The target is a zinc-ribbon domain-containing protein, possibly just one domain of it.

Target sequence: MSYRPIISNVEEASNNEKDGLYEFIFYLADGTECRTFYNRYPEWKMTNITRLQKTPCPVCRKDFICRCMESFRDNLQQQVIDNEWLEKAIVK

Starting nanobody, numbered sequentially: QVQLQESGGGLVQAGGSLRLSCAASGNTSFILEMGWYRQAPGKEREFVAGIFLKVTDYADSVKGRFTISRDNAKNTVYLQMNSLKPEDTAVYYCAAKKLFAKEPYWGQGTQVTVSS

Here is the predicted structure of the unmutated complex.
Amino acid sequence: MSYRPIISNVEEASNNEKDGLYEFIFYLADGTECRTFYNRYPEWKMTNITRLQKTPCPVCRKDFICRCMESFRDNLQQQVIDNEWLEKAIVK
Amino acid sequence: QVQLQESGGGLVQAGGSLRLSCAASGNTSFILEMGWYRQAPGKEREFVAGIFLKVTDYADSVKGRFTISRDNAKNTVYLQMNSLKPEDTAVYYCAAKKLFAKEPYWGQGTQVTVSS
Repeated sequence: MSYRPIISNVEEASNNEKDGLYEFIFYLADGTECRTFYNRYPEWKMTNITRLQKTPCPVCRKDFICRCMESFRDNLQQQVIDNEWLEKAIVK
Repeated sequence: QVQLQESGGGLVQAGGSLRLSCAASGNTSFILEMGWYRQAPGKEREFVAGIFLKVTDYADSVKGRFTISRDNAKNTVYLQMNSLKPEDTAVYYCAAKKLFAKEPYWGQGTQVTVSS
């Protein structure tokens, strides 16, 4: 199985700057949208990812909650690093 | 690579003021966190002030006397130091960090000397 997510855009959804808690929406090239959660402290780290239920999961095809996108956390995080997606979203 | 250049240090009498500047050059895209550290002779480098986007933080020893600010268009951070005390005497270092970097970039430092 070779599903390969590709981030096309990232937007900041909310933050609690005092506590260093940040939420983003990842827009994938296939139309999938994911909500991601980050802690800034002690270092920036993605702590959770969930698929938004606007379209069926591109992996399991379910149209309600599933955990398939959790398997791609590291892949998506590397894309975030390589393309500076969080920085772009934050400064908007 | 990012290069940081501090300026504005010098000799000042107690109670006086100085304004330090730190300009970033090189690959300066998306440097969201900048700050100031200081090191007195025989002591460890210590945090003075930091700024992440609009959020500022200060060491307890400088709160109310020092103010950090940033000009995002110039990638320059400032430290306004008021009511200076001899205890503030140190080499002041600018630091900048990219979001996911493990280590900050450091300037070479600028000497601040507060005489009594």

Every structure and binding effect here is a prediction, presumably a reasonable guess, and none was measured.

The first mutant combined L53V in CDR2 with L99M in CDR3. Leu53 had rested on target Ile90, and Leu99 on target Trp44, Leu86 and Glu87. Predicted binding improved, making this the running best. Val53 only grazed Ile90, while Met99 kept the same partners. Flexible methionine may have fitted that largely hydrophobic patch better, though neither mutation was tested alone.

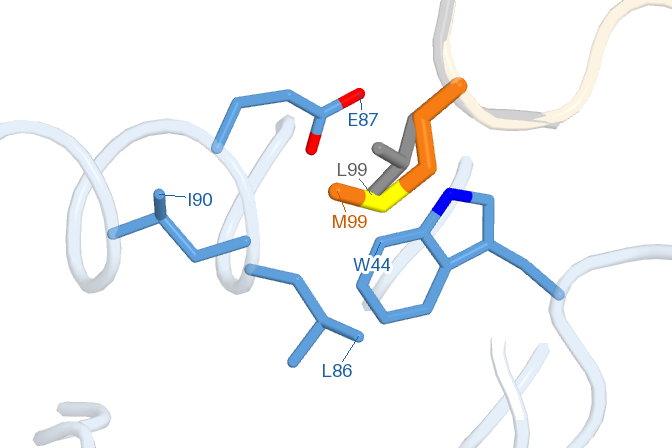
L99M beside target Trp44, Leu86, Glu87 and Ile90, with the old side chain gray, the new one orange and target residues blue. These views use one predicted model apiece and draw its polar contacts as dashes; the discussion ignores those that don't recur across predictions.

Next came S29G, F30M and L32F in CDR1. Ser29 had brushed target Glu84, Phe30 had covered Glu84, Glu87, Lys88 and Val91, and Leu32 had touched Glu87 and Ile90. The mutant ranked far worse. Gly29 lost contact, but Met30 kept its partners and Phe32 added Val91, so the contacts offered little explanation.

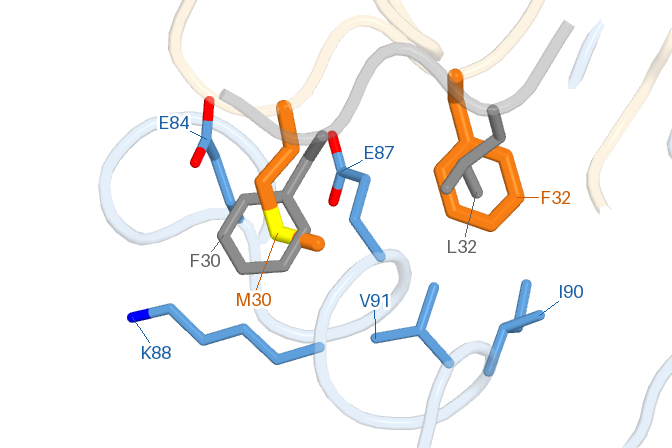
F30M and L32F with target Glu84, Glu87, Lys88, Ile90 and Val91.

F30R and V53F replaced the ring lying across target Glu84, Glu87, Lys88 and Val91 and the valine near Ile90. Predicted binding fell sharply. No reliable pose emerged, leaving the cause unclear.

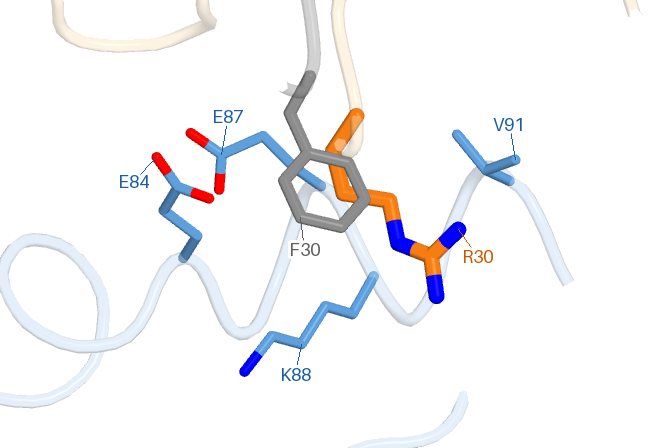
F30R with target Glu84, Glu87, Lys88 and Val91.

F30R was then paired with M99L, changing the same ring and the methionine on target Trp44, Leu86 and Glu87. This ranked worse. Leu99 kept those contacts, and Arg30 and binder Lys98 both formed salt bridges with Glu84. However, Arg30 lost Val91 and sat near the target's positive Lys88, which may have offset the gain.

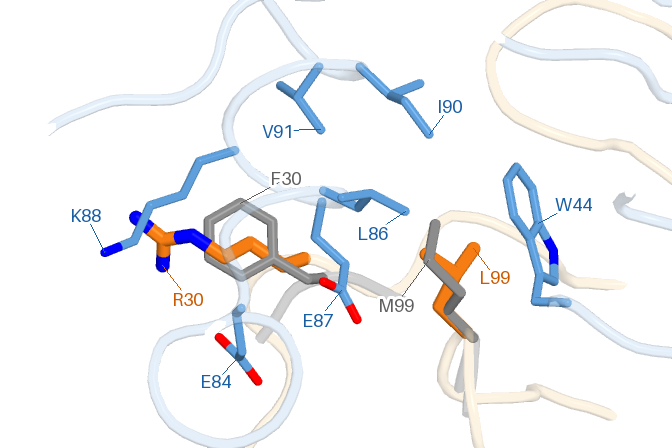
F30R and M99L with target Trp44, Glu84, Leu86, Glu87 and Lys88.

S29N, F30I and F100E altered the serine near target Glu84, the neighbouring Phe30, and a CDR3 ring nestled among target Tyr38, Trp44, Gln77, Val80, Ile81 and Leu86. Together they were predicted to weaken binding greatly. Asn29 still grazed Glu84, and Ile30 touched Glu87 and Lys88. Glu100 retained only Ile81 and approached the negative Glu87, so putting charge in a hydrophobic pocket was the likeliest problem.

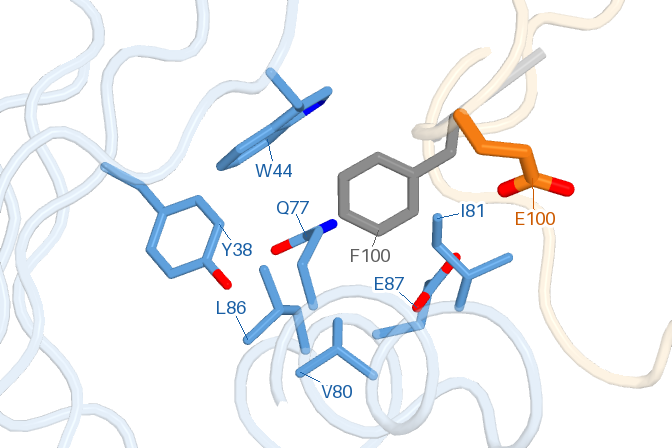
F100E with target Tyr38, Trp44, Val80, Ile81, Leu86 and Glu87.

Another mutant carried S29R, F30I and V55T. Ser29 and Val55 had only skimmed target Glu84 and Glu17 respectively, while Phe30 had spanned Glu84 through Val91. It ranked better, and all three mutations joined the running best. Arg29 leaned on Glu84, and Ile30 touched Glu84, Glu87 and Lys88, with a backbone hydrogen bond to Glu84. Thr55 hydrogen-bonded to Glu17, and binder Lys98 gained a salt bridge to Glu84. Better pairing with these acidic residues plausibly helped, though no single mutation could be credited.

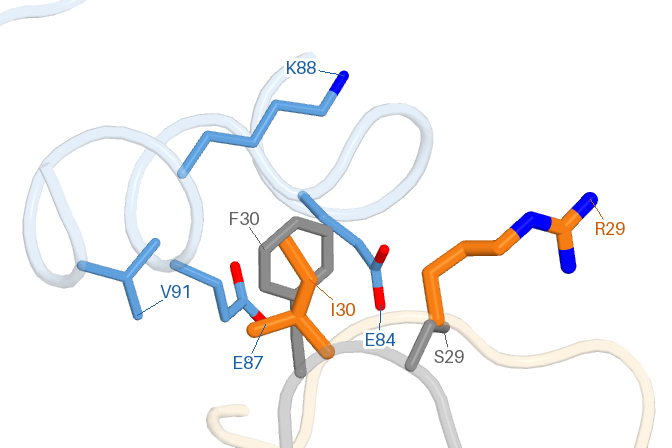
F30I and S29R with target Glu84, Glu87, Lys88 and Val91.

I30Q and T55H changed the residues hydrogen-bonded to target Glu84 and Glu17. Predicted binding was greatly reduced. Gln30 and His55 still touched those glutamates, but both hydrogen bonds disappeared, as did the Lys88 contact, which may have contributed.

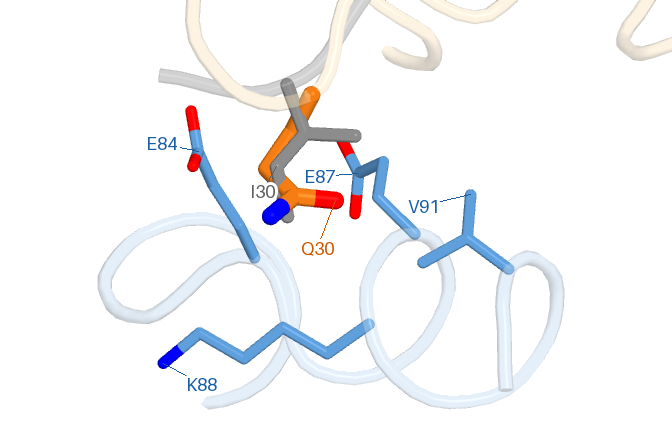
I30Q with target Glu84, Glu87, Lys88 and Val91.

R29S and I30R swapped out two residues resting on target Glu84, with Ile30 also reaching Glu87 and Lys88. The pair ranked far worse. Ser29 hardly reached Glu84, and Arg30 traded the backbone hydrogen bond for a salt bridge. Apparently, charge pairing at position 30 could not replace the previous arrangement.

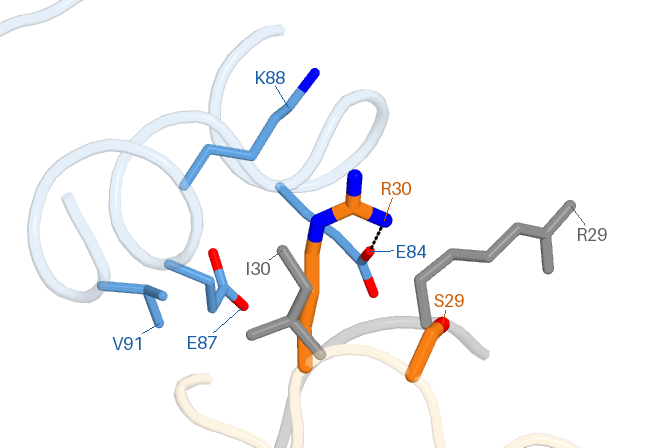
I30R and R29S with target Glu84, Glu87, Lys88 and Val91.

T28A and T55D removed a threonine grazing target Glu84 and another hydrogen-bonded to Glu17. Predicted binding was essentially unchanged, and the running best stayed. Ala28 made no lasting contact, and Asp55 placed its negative charge near Glu17. That tolerance suggested that the Thr55 hydrogen bond mattered little.

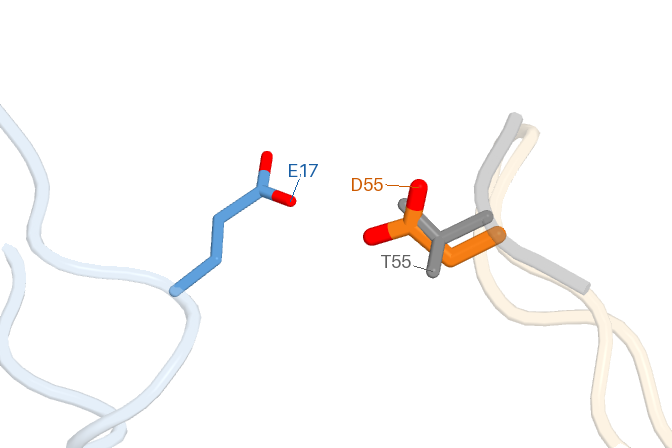
T55D beside target Glu17.

I30L, T55L and F100H changed the contacts with target Glu84, Glu17 and the pocket around Trp44, respectively. The mutant ranked far worse. Leu30 and Leu55 stayed in contact without their hydrogen bonds, and Leu30 added Val91. His100 held only Ile81, suggesting that a smaller, more polar ring filled the pocket poorly.

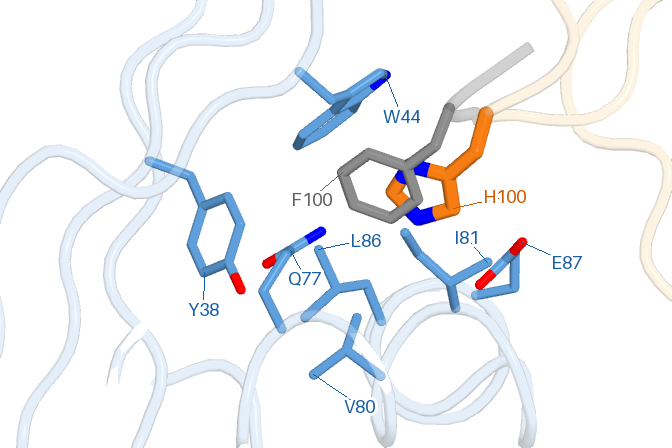
F100H with target Tyr38, Trp44, Gln77, Val80, Ile81 and Leu86.

R29K and F52L followed. Arg29 had lain on target Glu84, and Phe52 in CDR2 on Glu17, Arg40 and Trp44. These were predicted to weaken binding. Lys29 kept its contact, whereas Leu52 merely brushed the old partners, plus Tyr22 and Tyr41. A flat ring probably suited the arginine and tryptophan surfaces better.

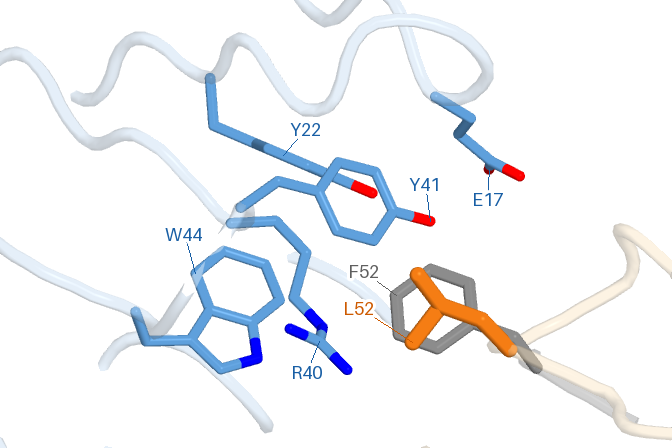
F52L with target Glu17, Tyr22, Arg40, Tyr41 and Trp44.

R29L, I30T and L32F replaced CDR1 residues that together covered target Glu84, Glu87, Lys88 and Ile90. Predicted binding dropped steeply. Leu29 and Phe32 lost steady contact, and Thr30 just reached Val91. Binder Ile31 now met Glu87 and Val91, suggesting that the loop sat differently and had lost its hold on Glu84.

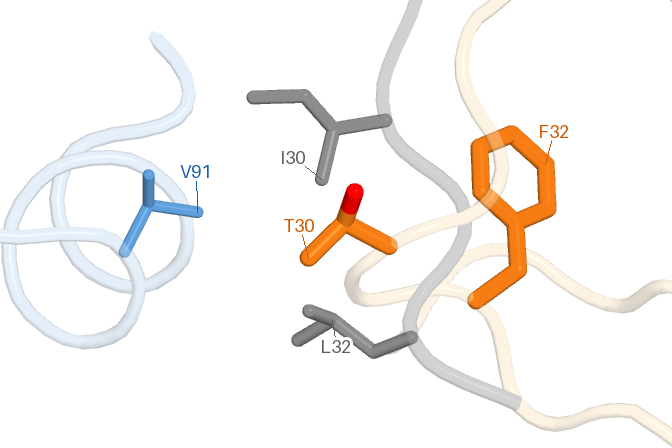
I30T and L32F near target Val91, with the old binder laid onto the new pose.

T28E, I30V and V53L changed the light touches on target Glu84 and Ile90, at positions 28 and 53, and the isoleucine bonded to Glu84. This ranked worse. Glu28 found no stable partner, and Leu53 settled back onto Ile90. Val30 touched Glu87 and Val91 but lost Glu84 and Lys88, perhaps the costliest change.

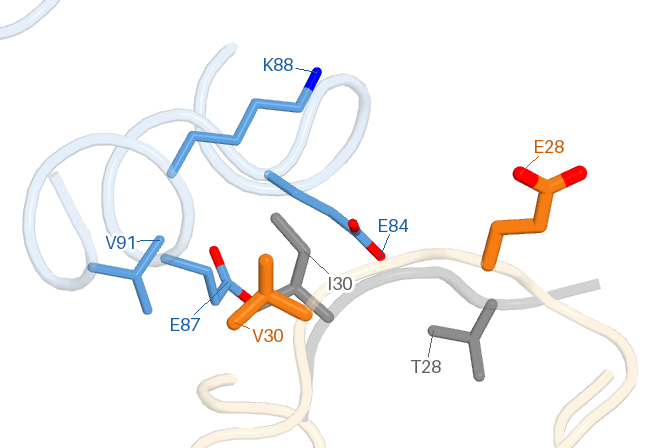
I30V and T28E with target Glu84, Glu87, Lys88 and Val91.

L32F, F52Y and F100L altered side chains on target Glu87 and Ile90, on Arg40 and Trp44, and in the hydrophobic pocket, respectively. The mutant ranked far worse. Its placement was too uncertain to assign blame, though leucine may have underfilled the pocket.

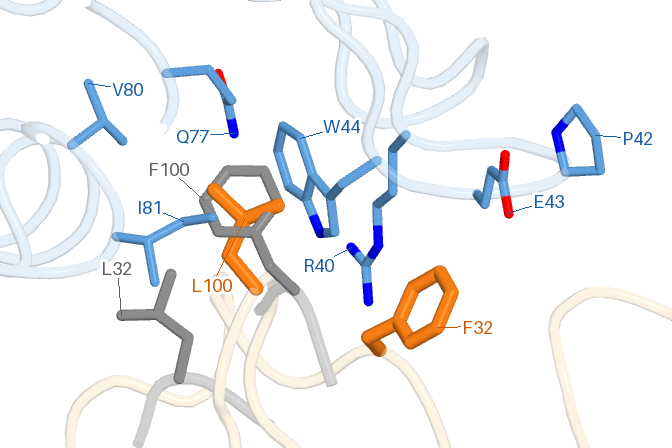
F100L and L32F with target Arg40, Trp44, Gln77, Val80 and Ile81.

F52K and V53F replaced the ring on target Glu17, Arg40 and Trp44 and the valine beside Ile90. Predicted binding was much reduced, and the model could not settle on a pose. Lysine might have been repelled by Arg40, or phenylalanine might have crowded position 53.

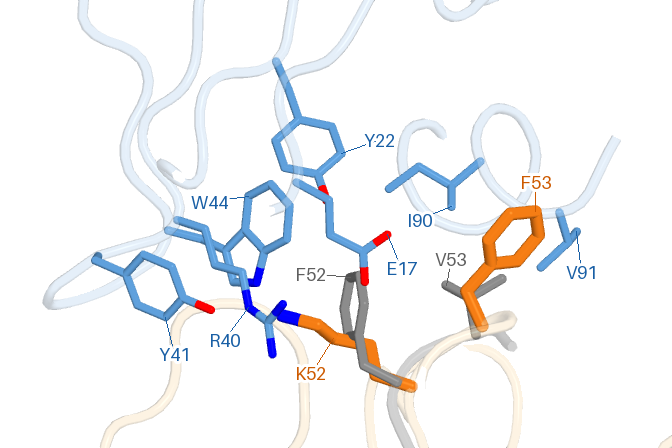
F52K and V53F near target Arg40, Trp44 and Ile90, with the mutant laid onto the earlier design's pose.

V53I and F100N enlarged the side chain skimming target Ile90 and replaced the ring among Tyr38, Trp44, Val80 and Ile81. They ranked far worse, without a dependable pose. Small, polar asparagine seemed the likelier culprit, consistent with the other Phe100 replacements.

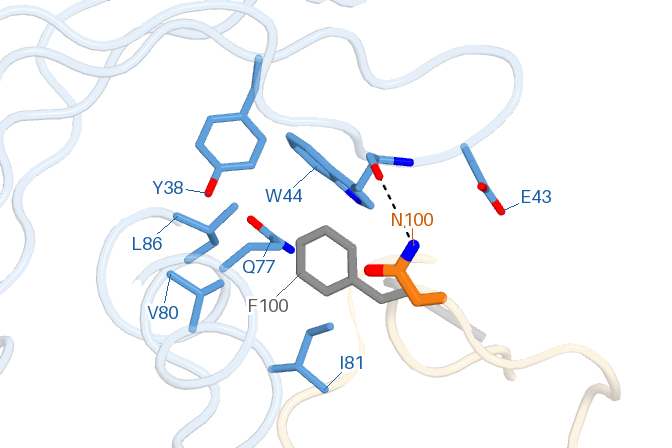
F100N with target Tyr38, Trp44, Gln77, Val80, Ile81 and Leu86.

F52H, K98R and M99S changed the two residues flanking Phe100 on target Trp44, namely Phe52 and Met99, plus the lysine salt-bridged to Glu84 and Glu87. The combination was predicted to weaken binding severely. No trustworthy pose was found, but reduced hydrophobic cover over Trp44 was a possible cause.

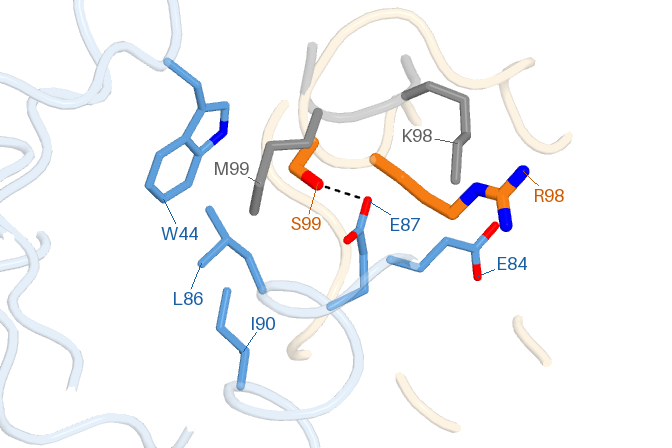
M99S and K98R with target Trp44, Glu84, Leu86, Glu87 and Ile90.

I30L and L32V were conservative swaps of the residues on target Glu84, Glu87, Lys88 and Ile90. The mutant ranked far worse. Leu30 kept its neighbours but lost the backbone hydrogen bond, while the shorter Val32 left Ile90 and only grazed Glu87 and Val91. Shape appeared to matter here as well as hydrophobicity.

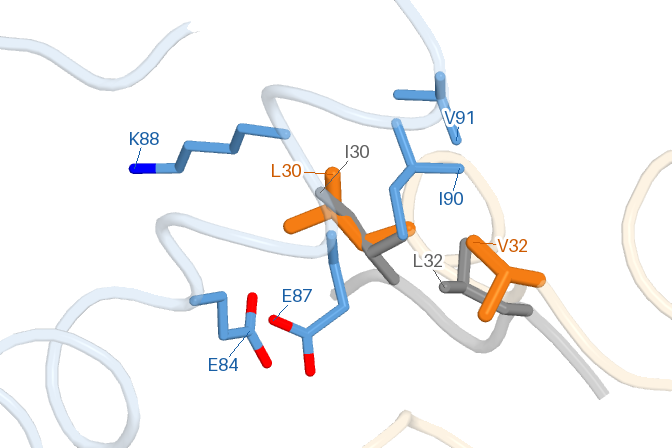
I30L and L32V with target Glu84, Glu87, Lys88, Ile90 and Val91.

T28V, F52I and K98A replaced the threonine near target Glu84, the ring on Arg40 and Trp44, and the lysine bridging Glu84 and Glu87. Predicted binding was far weaker. Val28 and Ala98 held no steady contacts, and Ile52 made only glancing ones. The nanobody shifted, gaining contacts elsewhere while Ile30 lost its Glu84 bond and its packing on Glu87 and Lys88. Losing both the salt bridges and the ring probably unseated it.

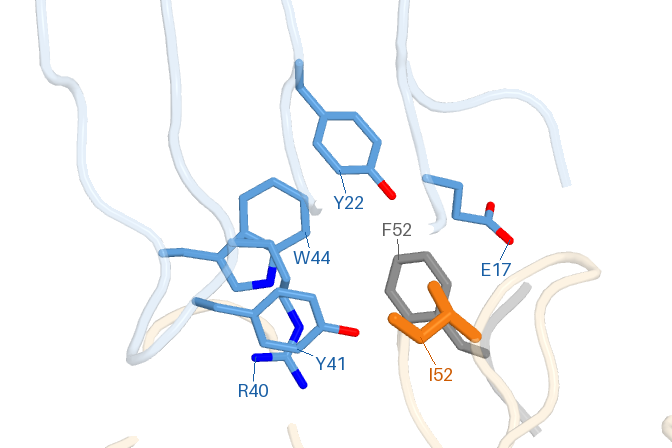
F52I with target Glu17, Tyr22, Arg40, Tyr41 and Trp44.

The best design overall carried S29R, F30I, L53V, V55T and L99M. It ranked far better than the start, with a confidently predicted interface.

Final sequence: QVQLQESGGGLVQAGGSLRLSCAASGNTRIILEMGWYRQAPGKEREFVAGIFVKTTDYADSVKGRFTISRDNAKNTVYLQMNSLKPEDTAVYYCAAKKMFAKEPYWGQGTQVTVSS

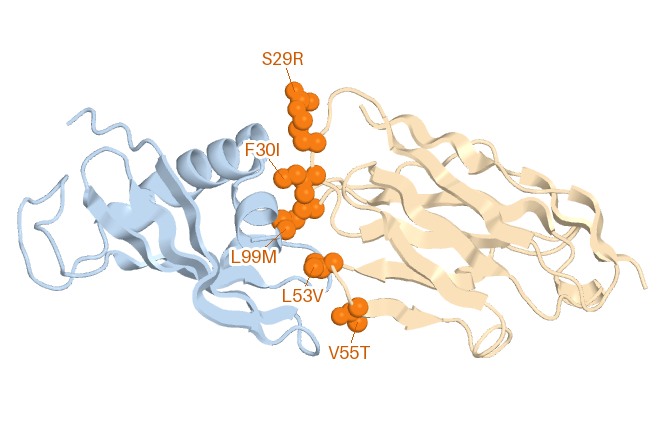
The final complex, with the target pale blue, the binder pale orange and side chains differing from the start as orange spheres.

For this target, the predictions favored hydrophobic cover around Trp44: binder Phe100 in the pocket formed with Tyr38, Gln77, Val80, Ile81 and Leu86, Met99 beside it, and aromatic Phe52 against Arg40 and Trp44. They also favored complementary charge, with binder Lys98 bridging target Glu84 and Glu87, Arg29 near Glu84, and Glu33, which was never varied, pairing with Arg40. Along the target's helical surface, the preferred binder side chains were aliphatic: Ile30 on Glu87 and Lys88 with its backbone bonded to Glu84, Leu32 reaching Ile90, and a small Val53. Positions 28 and 55 looked more forgiving.

The predictions argued against smaller or polar replacements for Phe100 or Phe52, arginine at position 30, phenylalanine at 32 or 53, and loss of Lys98. Because mutations always came in groups, these preferences remain inferences from combinations.